# Substitutions in a minibinder against a bacterial nucleotidyltransferase domain

A methionine on a helix of the target, a bacterial polymerase beta nucleotidyltransferase domain-containing protein, lay surrounded by side chains of a 94-residue minibinder. All structures and binding outcomes described here were computed, not measured.

Target sequence: MILITKELPDEFKDDIIEAIKILNNAGCKEVYIFGSLVRGNYNEFSDIDIAVRGLSKKIFFEIGGKLLMNLKHKFDLVELEEGNSFSEFIEENEVFIRVA

Starting binder: MRFLKRLLKMDKKQRKKEKEKYKKVAENFNIDDTELKMLAMYFAGVIRELGGEEISEEDFDDLLELALLKVIDHLKNRREKYKKYEELFKKKKQ

The two are predicted to dock like this:
């Protein structure tokens, strides 16, 4: 299921849709957008910040490589893990929009 | 694969220019050999699928090098970004 809202910038939507297709096919349970695209302080050079739950660690690098080769914009991929203080810090300090 | 398909359309002059750009970025960047090998094997498979039997050894090497350089650039930017989060995390713990 793809949940693209008007809250996300139009110029990034094609890449977000592509990322969701790749991540859904990889078996992710939840896909979120965060960072400058959500906060509204983006430009054409901004990263697409993507957070996921349920992506296997075995394929994390492969999926990252696939995203890197298919997206026009720079991106970052974060796995949200309970008990990981870095990912919990990101969750506490960023606003997330669920897109899948 | 948008990036790799774009590289297949580039001539040698364009590829050399792209290589110089990424090589400057990749200087003094260390990546784990295991991760680099896995990515090289992955991209080698993808490049052969896209290029078919007709891809020259030189073109194959160019595309593989450029793909790995793009990954190094990505990982460098990621490490710099996470260094910022680590600094914020340290301040919060004080």
């Amino acid at each position: 299921m793809i949940l693209i809202t008007k809250e996300l910038p139009d110029e990034f939507k094609d890449d977000i849709i592509e990322a969701i297709k790749i991540l859904n096919n990889a078996g992710c349970k939840e896909v979120y957008i965060f960072g400058s695209l959500v906060r509204g302080n983006y430009n054409e050079f901004s990263d697409i910040d993507i957070a996921v739950r349920g992506l296997s660690k075995k394929i994390f690098f492969e999926i990252g490589g696939k995203l890197l080769m298919n997206l026009k914009h720079k991106f970052d991929l974060v796995e949200l893990e309970e008990g990981n203080s870095f990912s919990e810090f990101i969750e506490e300090n960023e606003v997330f929009i669920r897109v899948a | 694969m948008r990036f790799l398909k774009r590289l297949l359309k580039m001539d040698k002059k364009q590829r050399k220019k792209e290589k110089e750009k990424y090589k400057k970025v990749a200087e003094n960047f260390n990546i784990d050999d295991t991760e680099l090998k896995m990515l090289a094997m992955y991209f080698a498979g993808v490049i052969r699928e896209l290029g078919g039997e007709e891809i020259s050894e030189e073109d194959f090497d160019d595309l593989l090098e450029l793909a790995l350089l793009k990954v190094i650039d990505h990982l460098k930017n990621r490490r710099e970004k996470y260094k910022k989060y680590e600094e914020l995390f340290k301040k919060k713990k004080q």

That methionine, M69, met the binder's N-terminus and its third and fourth helices. The fourth helix continued past the target's acidic D49 and D76 to its aromatic F86 and F89. Each trial altered the running best, initially the starting binder.

## Trial 1: Y42H

Y42H appeared to have no effect on predicted binding. In the third helix, histidine kept tyrosine's contact with target E62 and added a hydrogen bond to it, while binder A67 reached M69. The new bond may only have repaid the cost of displacing water. Tyrosine stayed.

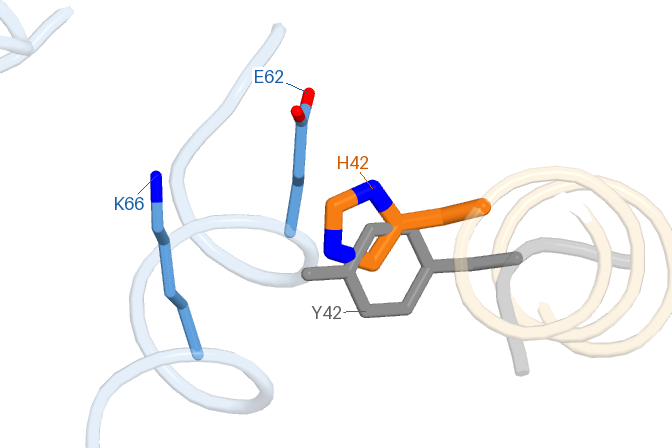
Y42H with target E62 and K66, showing the old side chain in gray, the new in orange and target residues in blue. The close-ups each come from a single predicted structure, whose polar contacts are dashed; the discussion ignores those that don't recur across predictions.

## Trial 2: R2F

For the R2F variant, computed binding strength shrank. In the first helix, arginine had formed a salt bridge with target D15 and hydrogen bonds to the backbones of M69 and N70, despite the nearby positive K72. Phenylalanine's side chain offers no such polar bonding, a plausible cause, though the variant could not be placed reliably.

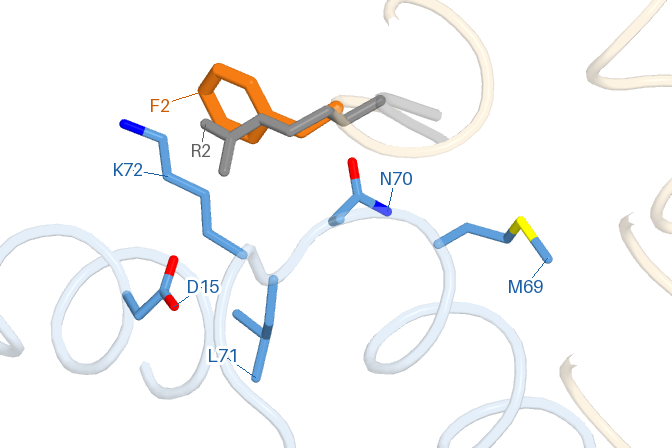
R2F with target D15, M69, N70 and K72.

## Trial 3: F43W

With F43W, binding was predicted to improve. Both rings rested against target G65 and M69 from the third helix, and binder E35 lost contact with F61. Glycine leaves room on a helix surface, which the broader indole probably covered better. This became the running best.

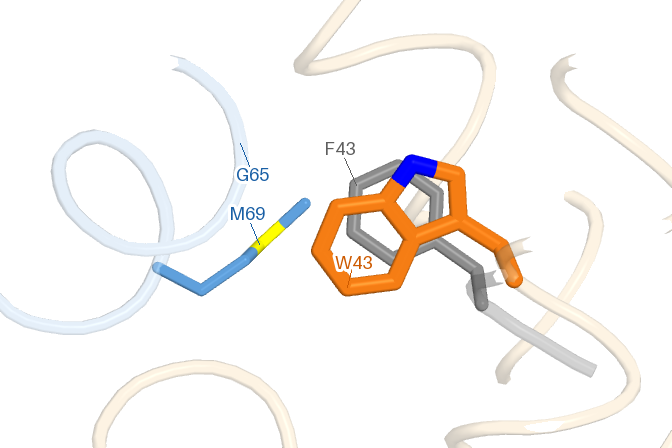
F43W with target G65 and M69.

## Trial 4: R2H

R2H was modeled next, and it appeared to impair binding. Histidine kept the backbone hydrogen bond with target M69 but lost hold of N70, while binder M1 left K66. The shorter side chain probably lacked arginine's reach.

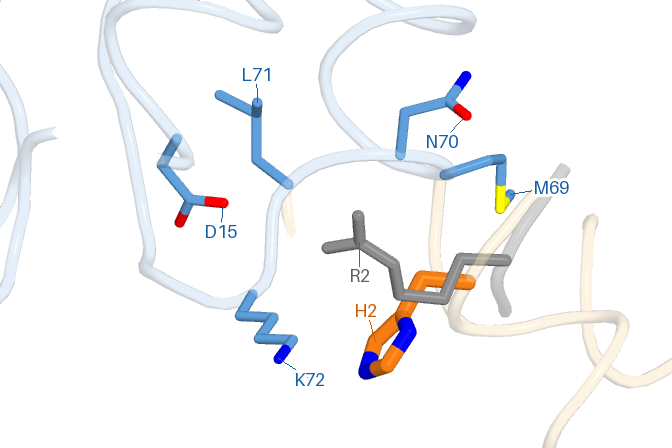
R2H beside target D15, M69, N70 and K72.

## Trial 5: M1S

Once M1S was made, the predicted grip was far looser than that of the running best. The terminal methionine had lain against target K66 and M69, whereas serine offered only a hydrogen bond to the M69 backbone. That was apparently a poor exchange for nonpolar contact.

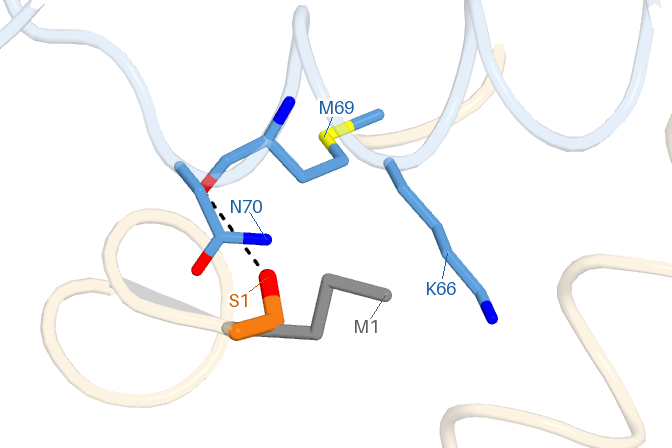
M1S with target K66, M69 and N70.

## Trial 6: W43Y/E86Q

W43Y/E86Q appeared to weaken modeled binding. Tyrosine still covered target G65 and M69 and added a hydrogen bond to the G65 backbone, while glutamine, in the fourth helix, settled against target F86. Binder E35 regained F61, but R2 no longer rested on N70, nor Y85 on target F89. The smaller ring may have mattered, although neither substitution was tested alone.

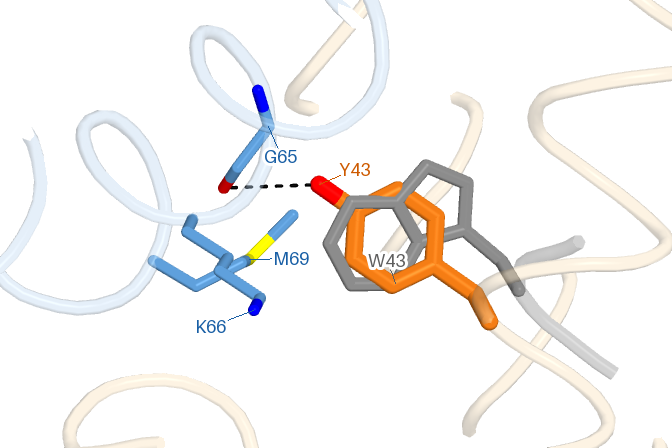
W43Y with target G65, K66 and M69.

## Trial 7: R2P/R78K

For R2P/R78K, predicted binding strength fell sharply, and no dependable arrangement emerged. Binder R2 had bonded to target M69 and N70, while R78, in the fourth helix, had touched F60 and bonded to the L77 backbone. Proline lacks a backbone amide hydrogen and lysine lacks arginine's branched head, so either could have been responsible.

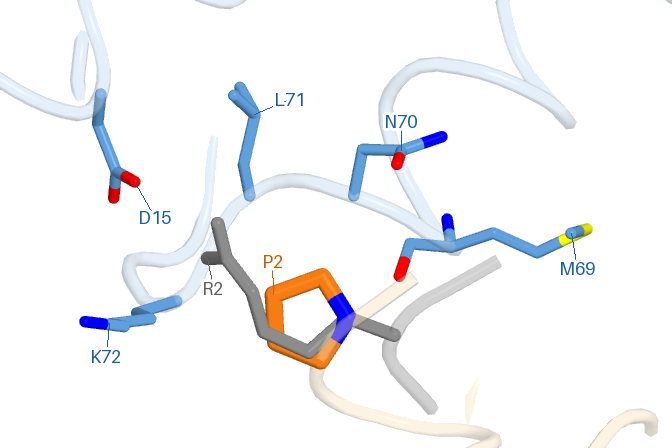
R2P with target D15, M69, N70 and K72.

## Trial 8: F3L

With F3L, binding was expected to be severely compromised. In the first helix, phenylalanine had held target M69 through both side-chain contact and a backbone hydrogen bond. Leucine's placement was uncertain, but the outcome suggested that hydrophobicity alone could not replace the ring.

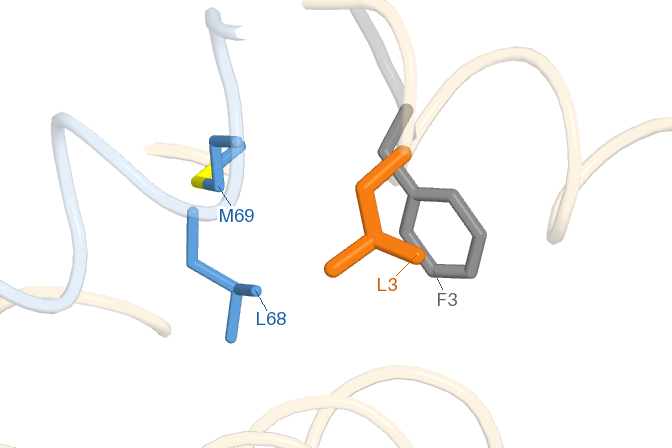
F3L with target L68 and M69.

## Trial 9: E86Y

When E86Y was modeled, it appeared to impair binding greatly. The binder's glutamate had only grazed target F86, and the variant gave no trustworthy structure. The contacts did not explain so large a loss.

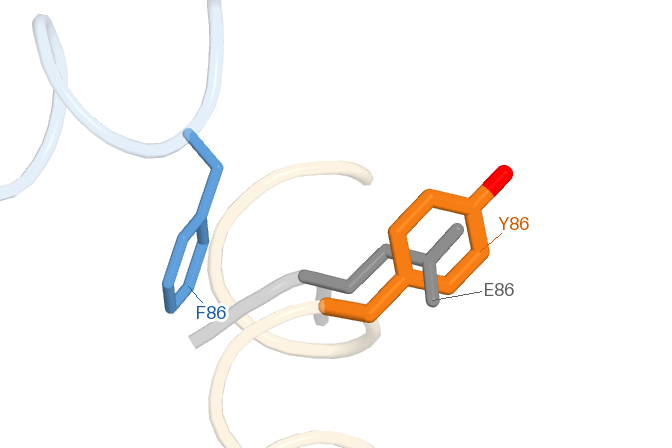
E86Y with target F86.

## Trial 10: V46I/Y82R

Once V46I/Y82R was made, the binder was predicted to grip more tightly than the running best. In the fourth helix, arginine preserved tyrosine's contact with target F86 and added a salt bridge to D76. Position 46, in the third helix, made no lasting target contact with either side chain. The salt bridge was the likelier cause, though the pair was not separated. Both substitutions were carried forward.

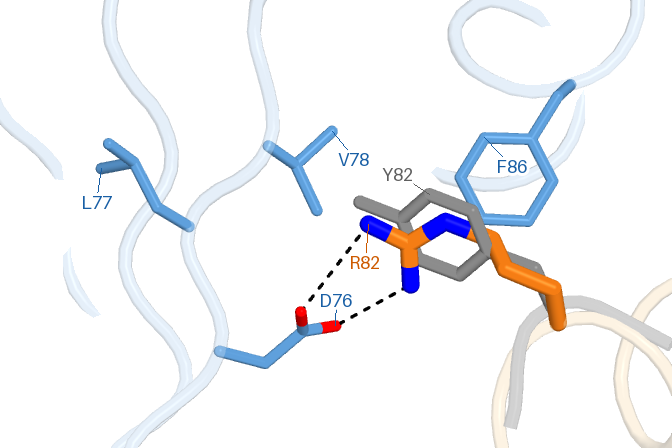
Y82R with target D76, L77, V78 and F86.

## Trial 11: R82N

R82N appeared to damage predicted binding badly. Asparagine lost both target D76 and F86, and binder R78 lost its bond to the L77 backbone, although Y42 gained contact with E62. A short, neutral side chain seemed unable to span this acidic and aromatic patch.

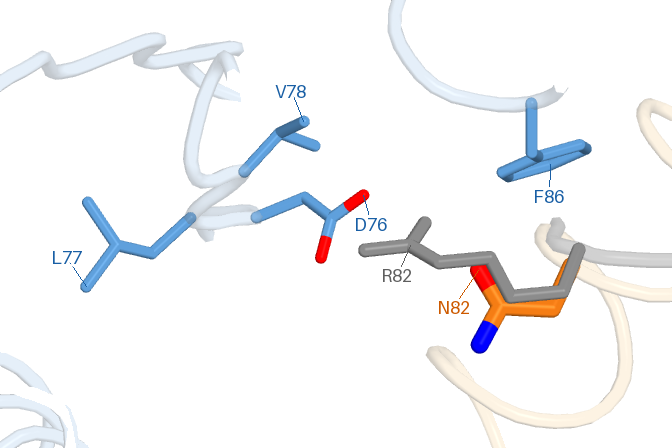
R82N with target D76, L77, V78 and F86.

## Trial 12: R2H

For R2H on this newer background, computed binding strength shrank steeply. Arginine's salt bridge to target D15 and hydrogen bonds with M69 and N70 gave way to simple contact with N70. Binder Y42 again picked up E62, apparently too little to offset the lost polar network.

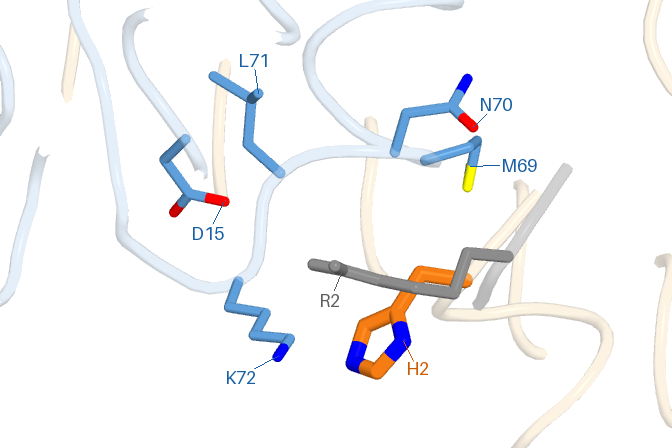
R2H near target D15, M69, N70 and K72.

## Trial 13: L4T/K93D

With L4T/K93D, binding was predicted to suffer heavily. In the first helix, leucine had pressed against target M69, which threonine scarcely reached. Binder M1 also left K66, R2 lost a bond to the N70 backbone, and K70 left M69, while Y42 gained E62. Position 93, in the fourth helix, had no stable target contact before or after. The losses pointed toward L4T, but the charge reversal could not be excluded.

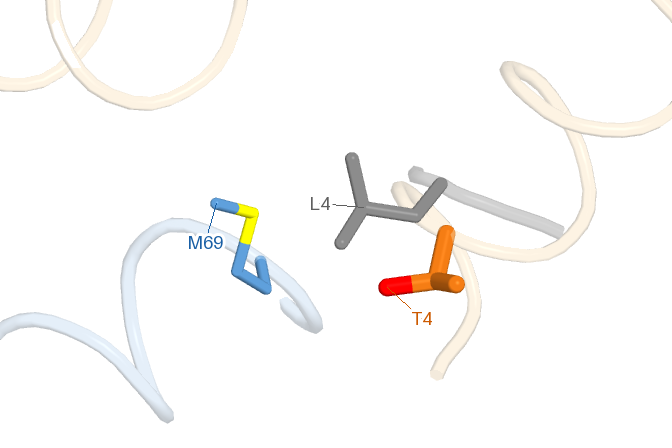
L4T with target M69.

## Trial 14: A67V

The modeled substitution was A67V, and it appeared to enhance binding. From the fourth helix, both alanine and valine only brushed target M69, so the contacts left the gain unexplained. Valine may have filled space within the binder. This became the running best.

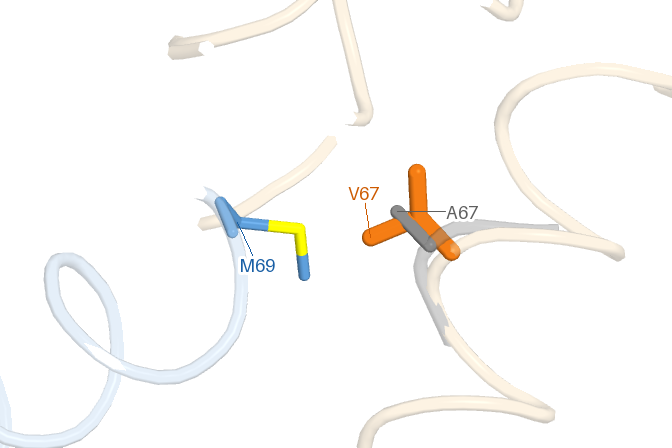
A67V with target M69.

## Trial 15: M1S

Once M1S was made on this background, the expected grip was looser than that of the running best. Serine again traded contact with target K66 and M69 for a hydrogen bond to the M69 backbone, reinforcing the inference that this position needed nonpolar bulk.

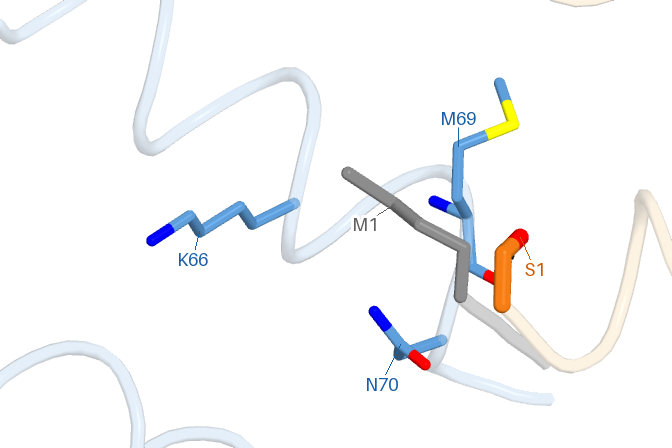
M1S beside target K66, M69 and N70.

## Trial 16: M1S/R2H

M1S/R2H appeared to impair predicted binding. Serine made the same trade, while histidine kept the backbone bond with target M69 but touched N70 without bonding to it. Removing the positive charge near target K72 apparently did not compensate, and neither substitution was kept.

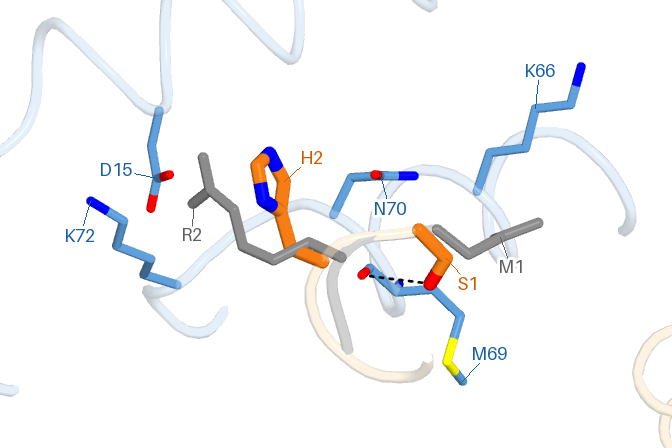
M1S/R2H with target D15, K66, M69, N70 and K72.

## The design carrying F43W/V46I/A67V/Y82R

The overall best design carried F43W/V46I/A67V/Y82R. It was predicted to bind far better than the starting binder, with a confidently modeled interface.

Final binder: MRFLKRLLKMDKKQRKKEKEKYKKVAENFNIDDTELKMLAMYWAGIIRELGGEEISEEDFDDLLELVLLKVIDHLKNRREKRKKYEELFKKKKQ

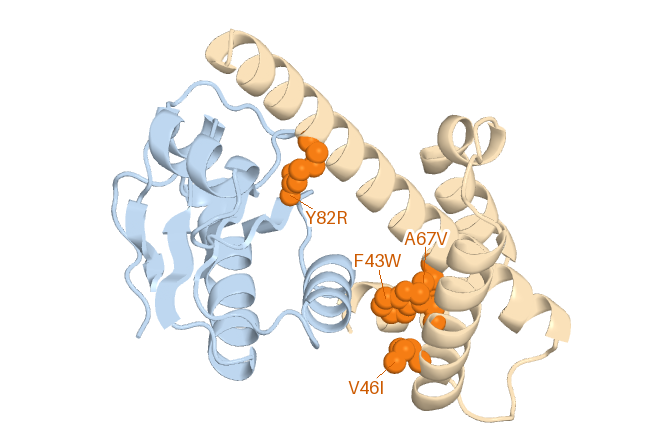
The final complex, with the target in pale blue, the binder in pale orange and side chains that differ from the start as orange spheres.

## What this target wanted from a binder

Around target M69, the predictions favored a nonpolar enclosure: methionine at binder position 1, phenylalanine at 3, tryptophan at 43 and valine nearby at 67. Arginine was preferred at 2, where the binder hydrogen-bonded to M69 and N70.

Along the fourth helix, they favored long, positive side chains, with binder R78 and R82 pairing with target D76, and K81 with D47 and D49. Binder K70, V71 and H74 covered target L68, while binder Y85, L88, F89 and K92 gathered around target F89. Of these, only positions 78 and 82 were varied.

The predictions disfavored shortening the side chains at 1, 2 or 82, replacing the ring at 3 with leucine, and putting tyrosine at 86. They also argued against giving up nonpolar contact around M69 for a new hydrogen bond.